Reading the interface of a minibinder, swap by swap

A tyrosine on a lysine-rich helix is the only aromatic residue in this site, which also takes in a neighbouring strand and nearby loops. The target is a eukaryotic ribosomal protein/NADH dehydrogenase domain-containing protein, and its partner is an 82-residue minibinder.

Target sequence: MAARYAFANSLREVRFHLCSSSQASEAARTFIKRAYPTMKKHNPETPILIREATGVAPKVWARYAKGREVSEELSGLSDKEIEEKVSTIVRSDS

Starting binder: QVYADYNFPPNPEHAAEIFEIHRELFRNYELSPEELERRARRLLEEKGLADKAKVSVERDGNVITVKIIVNGKPYIMRIHIQ

In silico complex, binder last:
């Protein structure tokens, strides 16, 4: 991961969806608890939104300039794998 | 469906503890705002944060807003019931 979660200049918003009761979201919750303070500290102007609901699979979205979006499924991934995927998304100029 | 949106301040302190408190309240969203506030205060006390925090729970229609203010920084959860 980038040493300081340096978000791409085009990144406008990051959004996480989690299941409130499912073990499938446990790794994503663990990642968020560990990484959210650092991401927000280094990128205070970039919205990082967390939604928790029943019946949803864990997922991350990134919205970029010109309305482009990408998303990644997080089900079944370890904390480390989630970090790698999130790092790729937040550092990309898609 | 019921979902919670979380919005935390820049340079958050105690974010992990506040997130867990918010999640506990979300799991019990059917309680009254007064009961949710009492539970939040109890959880803050258990984590050693009670003297640093203010709690406000308000319901407006199908939206419950939980604010936990730690050292002047608001940690906001909004529960949407619909």
């Amino acid at each position: 991961m980038a040493a300081r979660y340096a978000f791409a200049n085009s990144l406008r918003e990051v959004r996480f969806h989690l299941c409130s009761s499912s073990q499938a979201s446990e790794a994503a919750r663990t990642f968020i608890k560990r990484a959210y303070p650092t991401m927000k500290k280094h990128n205070p102007e970039t919205p990082i939104l967390i939604r928790e609901a029943t019946g949803v699979a864990p997922k991350v979205w990134a919205r970029y300039a010109k309305g482009r979006e990408v998303s990644e499924e997080l089900s079944g991934l370890s904390d480390k794998e989630i970090e790698e995927k999130v790092s790729t998304i937040v550092r990309s100029d898609s | 469906q019921v979902y919670a949106d979380y919005n935390f301040p820049p340079n958050p302190e105690h974010a992990a503890e506040i997130f867990e408190i918010h999640r506990e309240l979300f799991r019990n969203y059917e309680l009254s705002p007064e009961e949710l506030e009492r539970r939040a205060r109890r959880l803050l006390e258990e984590k050693g944060l009670a003297d640093k925090a203010k709690v406000s729970v308000e319901r407006d229609g199908n939206v419950i807003t939980v604010k936990i203010i730690v050292n002047g920084k608001p940690y906001i959860m909004r529960i949407h019931i619909q």

The binder's first strand pairs with the target strand at I50 and E52, the following loop passes the target tyrosine, Y36, and the first helix lies against target K33 and S20. All structures here are computed, and each outcome reflects a model's scoring of the predicted interface, not a measurement. Each candidate is built on the working design, the best so far.

Binder E20, in the first helix, rests against target K33 and forms a salt bridge with it. What does E20→V do? Predicted binding is reduced. Valine finds no lasting contact, and binder P10 leaves target P44. The likely cost is the charge pair, which a short hydrocarbon cannot replace.

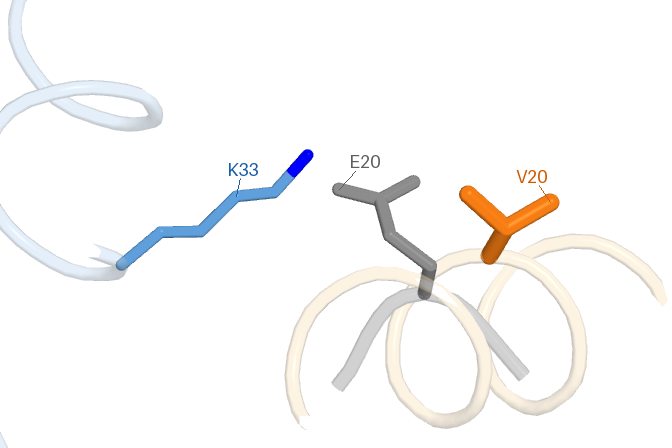
E20→V beside target K33, with the old side chain in gray, the new one in orange and target residues in blue. Only one of the repeated predictions is pictured each time, with dashes for its possible hydrogen bonds; the description keeps to bonds found in a majority of the models.

In the first strand, binder Y6 shares a backbone hydrogen bond with target I50, lies against I50 and E52, and hydrogen-bonds to E52. How does Y6→D fare? It is inferior by the score, and the binder can no longer be placed reliably. Aspartate removes the ring and would put a negative charge near E52, either of which could unsettle the strand pairing.

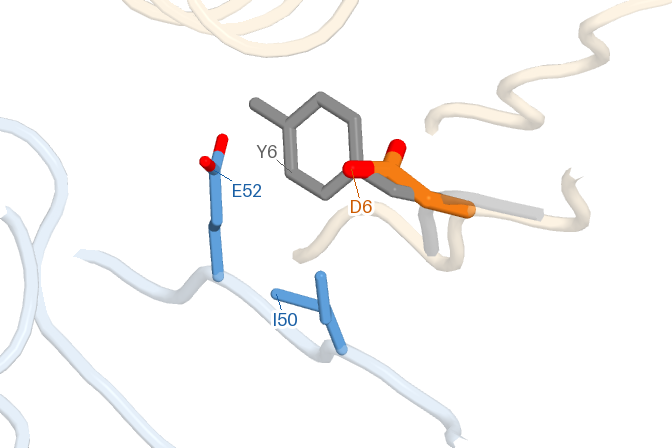
Y6→D with target I50 and E52.

Binder R23, in the first helix, forms a salt bridge with target E52 and a hydrogen bond to the S20 backbone, but sits near the positive R29. What follows from R23→N? Predicted affinity is lower. Asparagine makes only a hydrogen bond to E52, although binder F19 gains contact with target I32. Arginine's reach and charge apparently outweigh any repulsion.

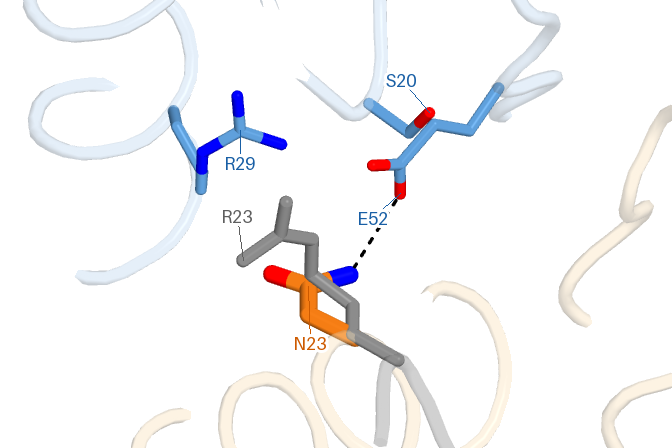
R23→N with target S20, R29 and E52.

The binder's loop residue F8 leans on target Y36 and hydrogen-bonds to it through the backbone. What happens with F8→V? The swap reduces predicted binding. Valine still touches Y36, but the hydrogen bond is gone; binder F19 gains target I32, while binder P10 loses target P44. A smaller, branched side chain may shift the loop.

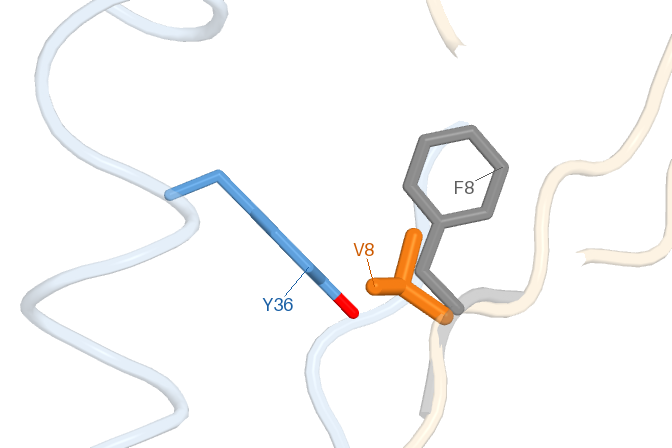
F8→V with target Y36.

Binder R27, in the first helix, has no consistent target partner at this stage. Does R27→K matter? Predicted binding is essentially unchanged, so the starting sequence remains the working design. Lysine keeps the charge and likewise has no partner, which probably explains the tie.

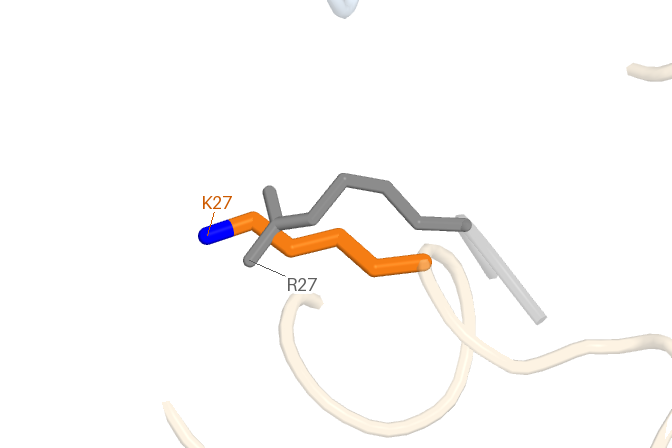
R27→K, with no target residue near enough to draw.

Binder N11, in the loop, only grazes target K40 and K41, while F26 in the first helix sits against target S20 and E52. What comes of N11→W/F26→H? Predicted affinity falls, and the modelled placement becomes uncertain. Added bulk in the loop or a smaller, more polar ring on the helix could be responsible, but the two cannot be separated here.

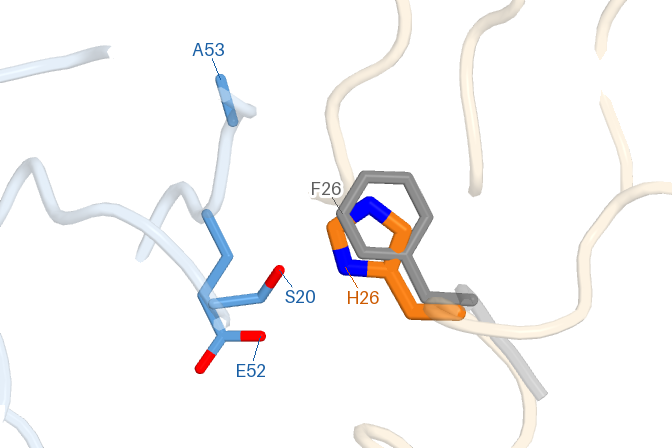
F26→H with target S20, E52 and A53.

Binder M77 lies in the fourth strand, without regular contact with the target. What is the effect of M77→I? Predicted binding is improved, and this candidate becomes the working design. Isoleucine makes no steady contact either, but binder F19 trades target K33 for I32, Y36 and I50. Binder P10 loses target P44, and binder R23 loses its bond to the target S20 backbone. The effect seems indirect, perhaps a repacking within the binder that presents F19 to a more hydrophobic patch.

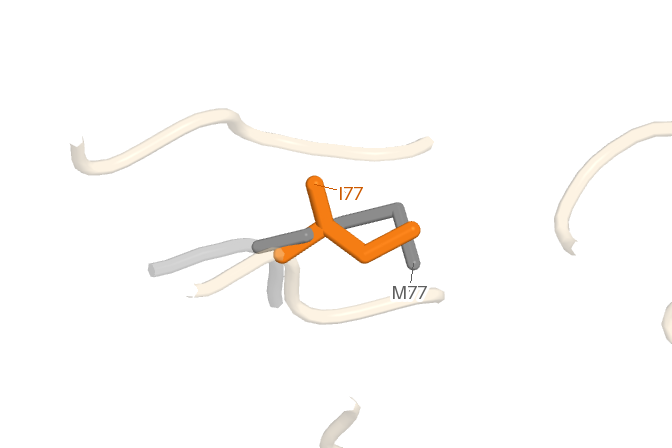
M77→I, with no target residue in drawing range.

Binder R23 now touches target S20, R29 and E52 and retains its salt bridge to E52. How does R23→M compare? It is far inferior by the score. Methionine touches only R29; binder P12 and F19 both lose target Y36, and F19 returns to target K33. Taken with the asparagine result, this suggests that neither length nor polarity replaces a positive charge facing E52.

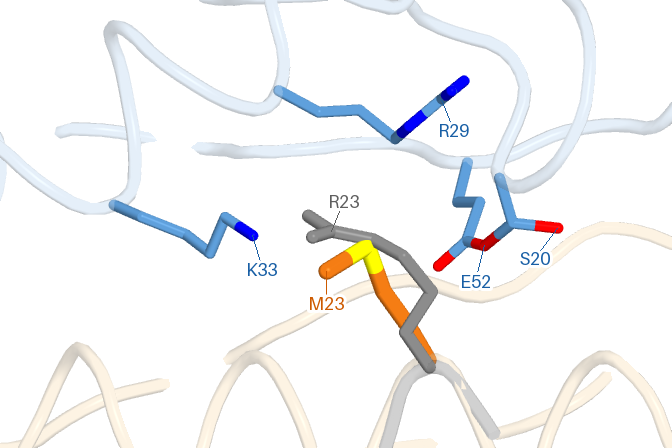
R23→M with target S20, R29, K33 and E52.

Binder D5, in the first strand, forms a salt bridge with target R51, and loop residue P12 nestles against target Y36 and K40. What about D5→K/P12→Y? Predicted affinity is much lower, with no dependable arrangement of the complex. Lysine would face a like charge, and tyrosine trades proline's rigidity for bulk. Either or both may be at fault.

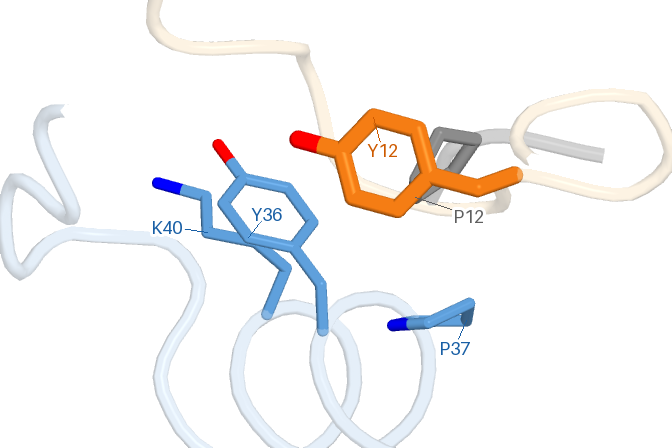
P12→Y with target Y36, P37 and K40.

In the working design, binder V2 in the first strand shares a backbone hydrogen bond with target T54. Binder R27 now touches target S20 and bonds to its backbone, close to target R29. Where does V2→K/R27→H lead? Predicted binding is reduced. Lysine only brushes target E52, A53 and T54, and histidine touches S20 without the bond, though binder P10 regains target P44. Each position loses a hydrogen bond, so both are plausible causes.

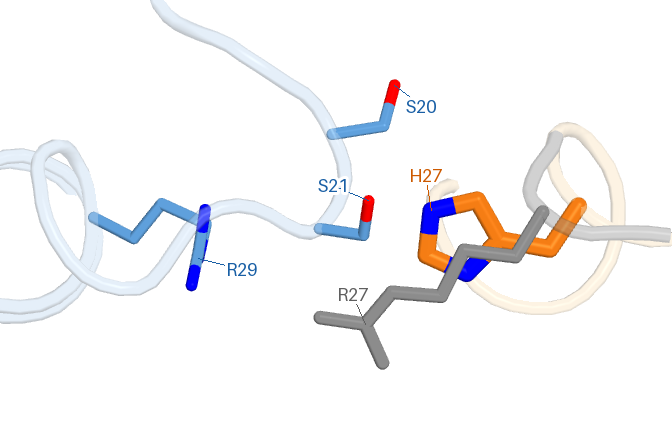
R27→H with target S20, S21 and R29.

Binder N11 makes only glancing contact with target K41. What does N11→F do by itself? Predicted affinity drops sharply. Phenylalanine is just as peripheral, yet binder F19 loses target Y36, and binder R27 loses its bond to target S20 and its closeness to R29. The local contacts do not explain the drop. Since the tryptophan candidate also scored lower, a large aromatic here may disturb the loop's shape.

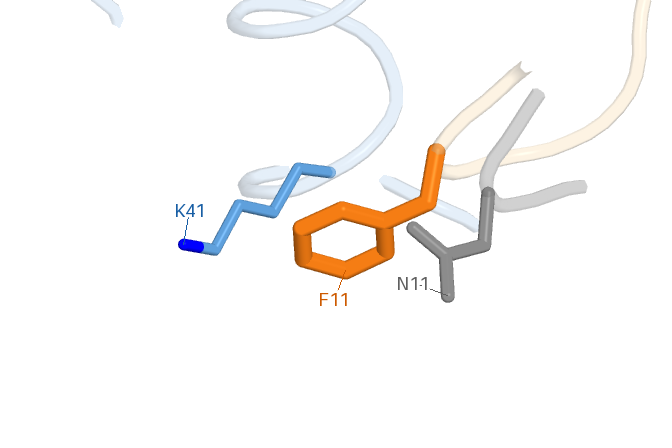
N11→F with target K41.

Binder E20 still lies against target K33 in a salt bridge. What is the result of E20→R? Predicted binding is greatly reduced, and the model cannot settle on a position for the binder. Valine removed the attraction, whereas arginine probably turns it into repulsion, so both swaps point to a preference for an acid.

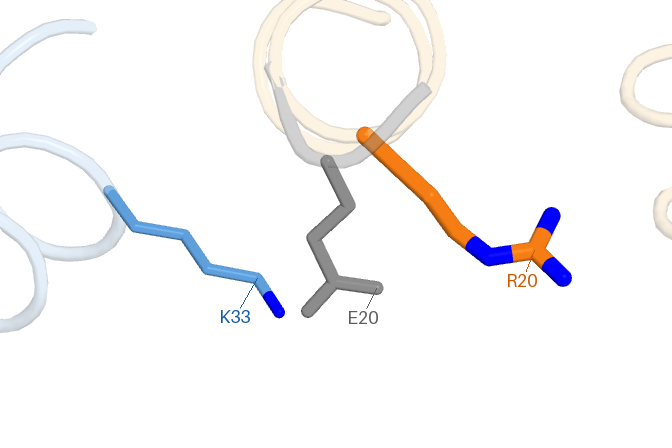
E20→R with target K33.

Binder A15, in the first helix, touches target P37, while R78 in the fourth strand has no stable target contact. How does A15→V/R78→E perform? It is superior by the score, and both swaps enter the working design. Valine reaches target Y36 as well as P37, and glutamate stays out of contact. Fuller hydrophobic packing may help, as may a more negative binder facing a basic site, but neither swap is tested alone.

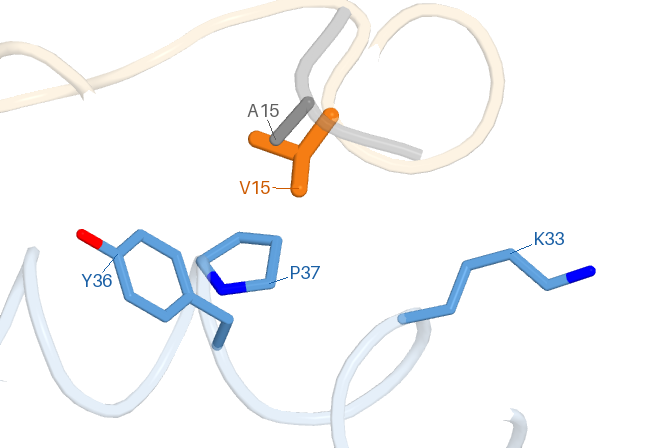
A15→V with target K33, Y36 and P37.

Binder F26 now covers target S20, E52 and A53, and binder R27 touches S20 and bonds to its backbone. What do the swaps F26→Y/R27→K yield? Predicted affinity is far lower. Tyrosine gains a hydrogen bond to the E52 backbone but loses A53, and lysine scarcely reaches S20. Binder V2 also loses its bond to target T54, and binder E20 and R23 lose packing against target K33 and R29, respectively. Lysine was neutral earlier, but R27 had no contact to lose then, so the blame cannot go to tyrosine alone.

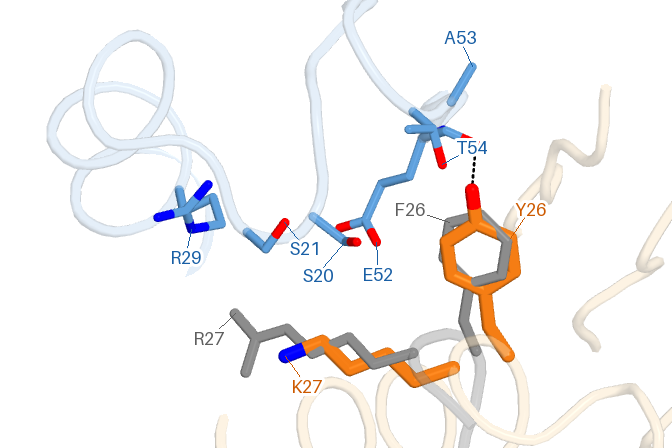
F26→Y/R27→K with target S20, S21, R29, E52, A53 and T54.

Binder N7, in the loop just after the first strand, has no persistent target contact. What changes with N7→D? Predicted affinity is higher, and the swap is carried forward. Aspartate forms a salt bridge with target K40, hydrogen-bonds to Y36 and the I48 backbone, and lies against I48 and L49. The backbone of binder F8 gains bonds to target Y36 and K40. Binder P12, F19 and E20 lose packing with target Y36, I50 and K33, respectively. Adding a charge with little change in size seems to anchor a polar network worth more than those losses.

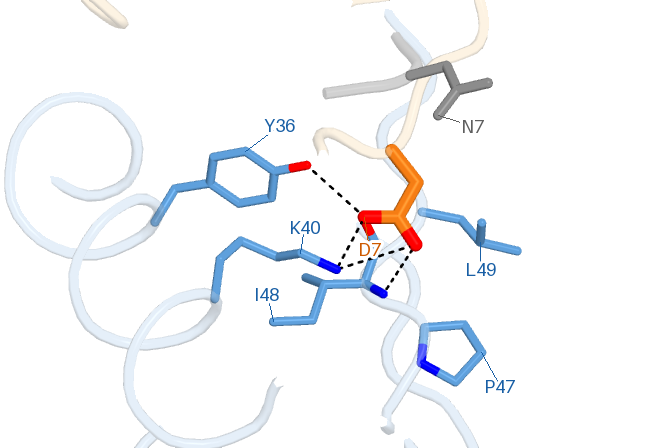
N7→D with target Y36, K40, P47, I48 and L49.

Binder E30 sits in the loop after the first helix, with no settled target partner. Does E30→R alter anything? The score shows no real difference, and the swap is not kept. Arginine also lacks a partner, so the charge here probably matters little.

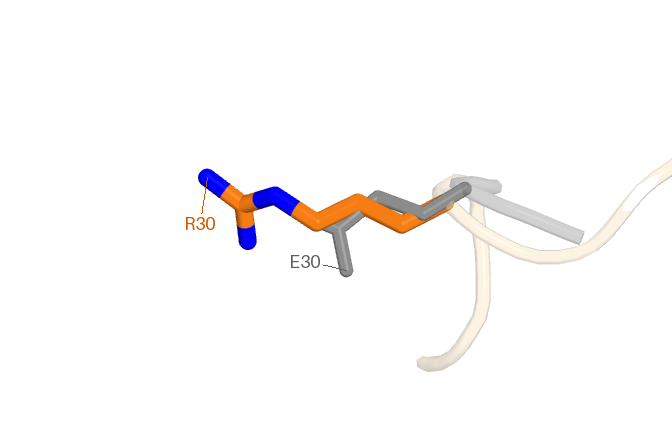
E30→R, with no target residue close enough to show.

The best design carries N7→D/A15→V/M77→I/R78→E. Its predicted binding is greatly improved over the start, and its interface is modelled with confidence.

Final binder: QVYADYDFPPNPEHVAEIFEIHRELFRNYELSPEELERRARRLLEEKGLADKAKVSVERDGNVITVKIIVNGKPYIIEIHIQ

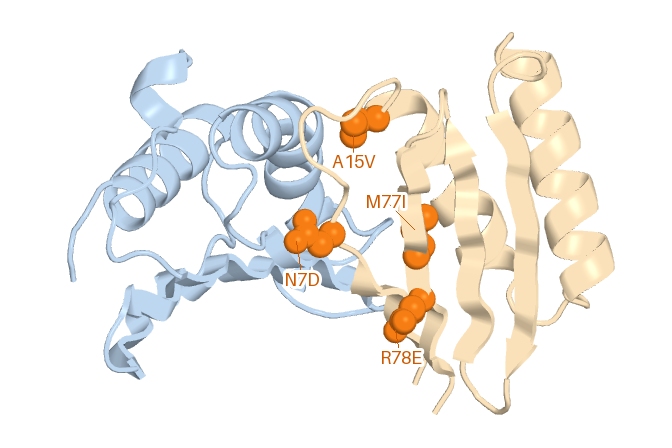
The final complex, with the target in pale blue, the binder in pale orange and the side chains that differ from the start as orange spheres.

The predictions favor a binder strand that pairs with target E52 and I50 through A4 and Y6, keeping the ring at position 6. They favor acids opposite the target's basic residues: binder D5 at R51, D7 at K40 and E20 at K33. The acidic target E52 in turn prefers arginine at binder position 23. Hydrophobic binder residues line the target helix, with F8 on Y36, V15 on P37 and F19 across I32, K33 and Y36, while binder I77 appears to help indirectly.

The predictions argue against removing or reversing the paired charges, shrinking binder Y6 or F8, and placing a large aromatic at position 11. Keeping binder V2, D5, P12, F26 and R27, and adopting V15 and E78, is also favored, though that evidence comes from combined swaps.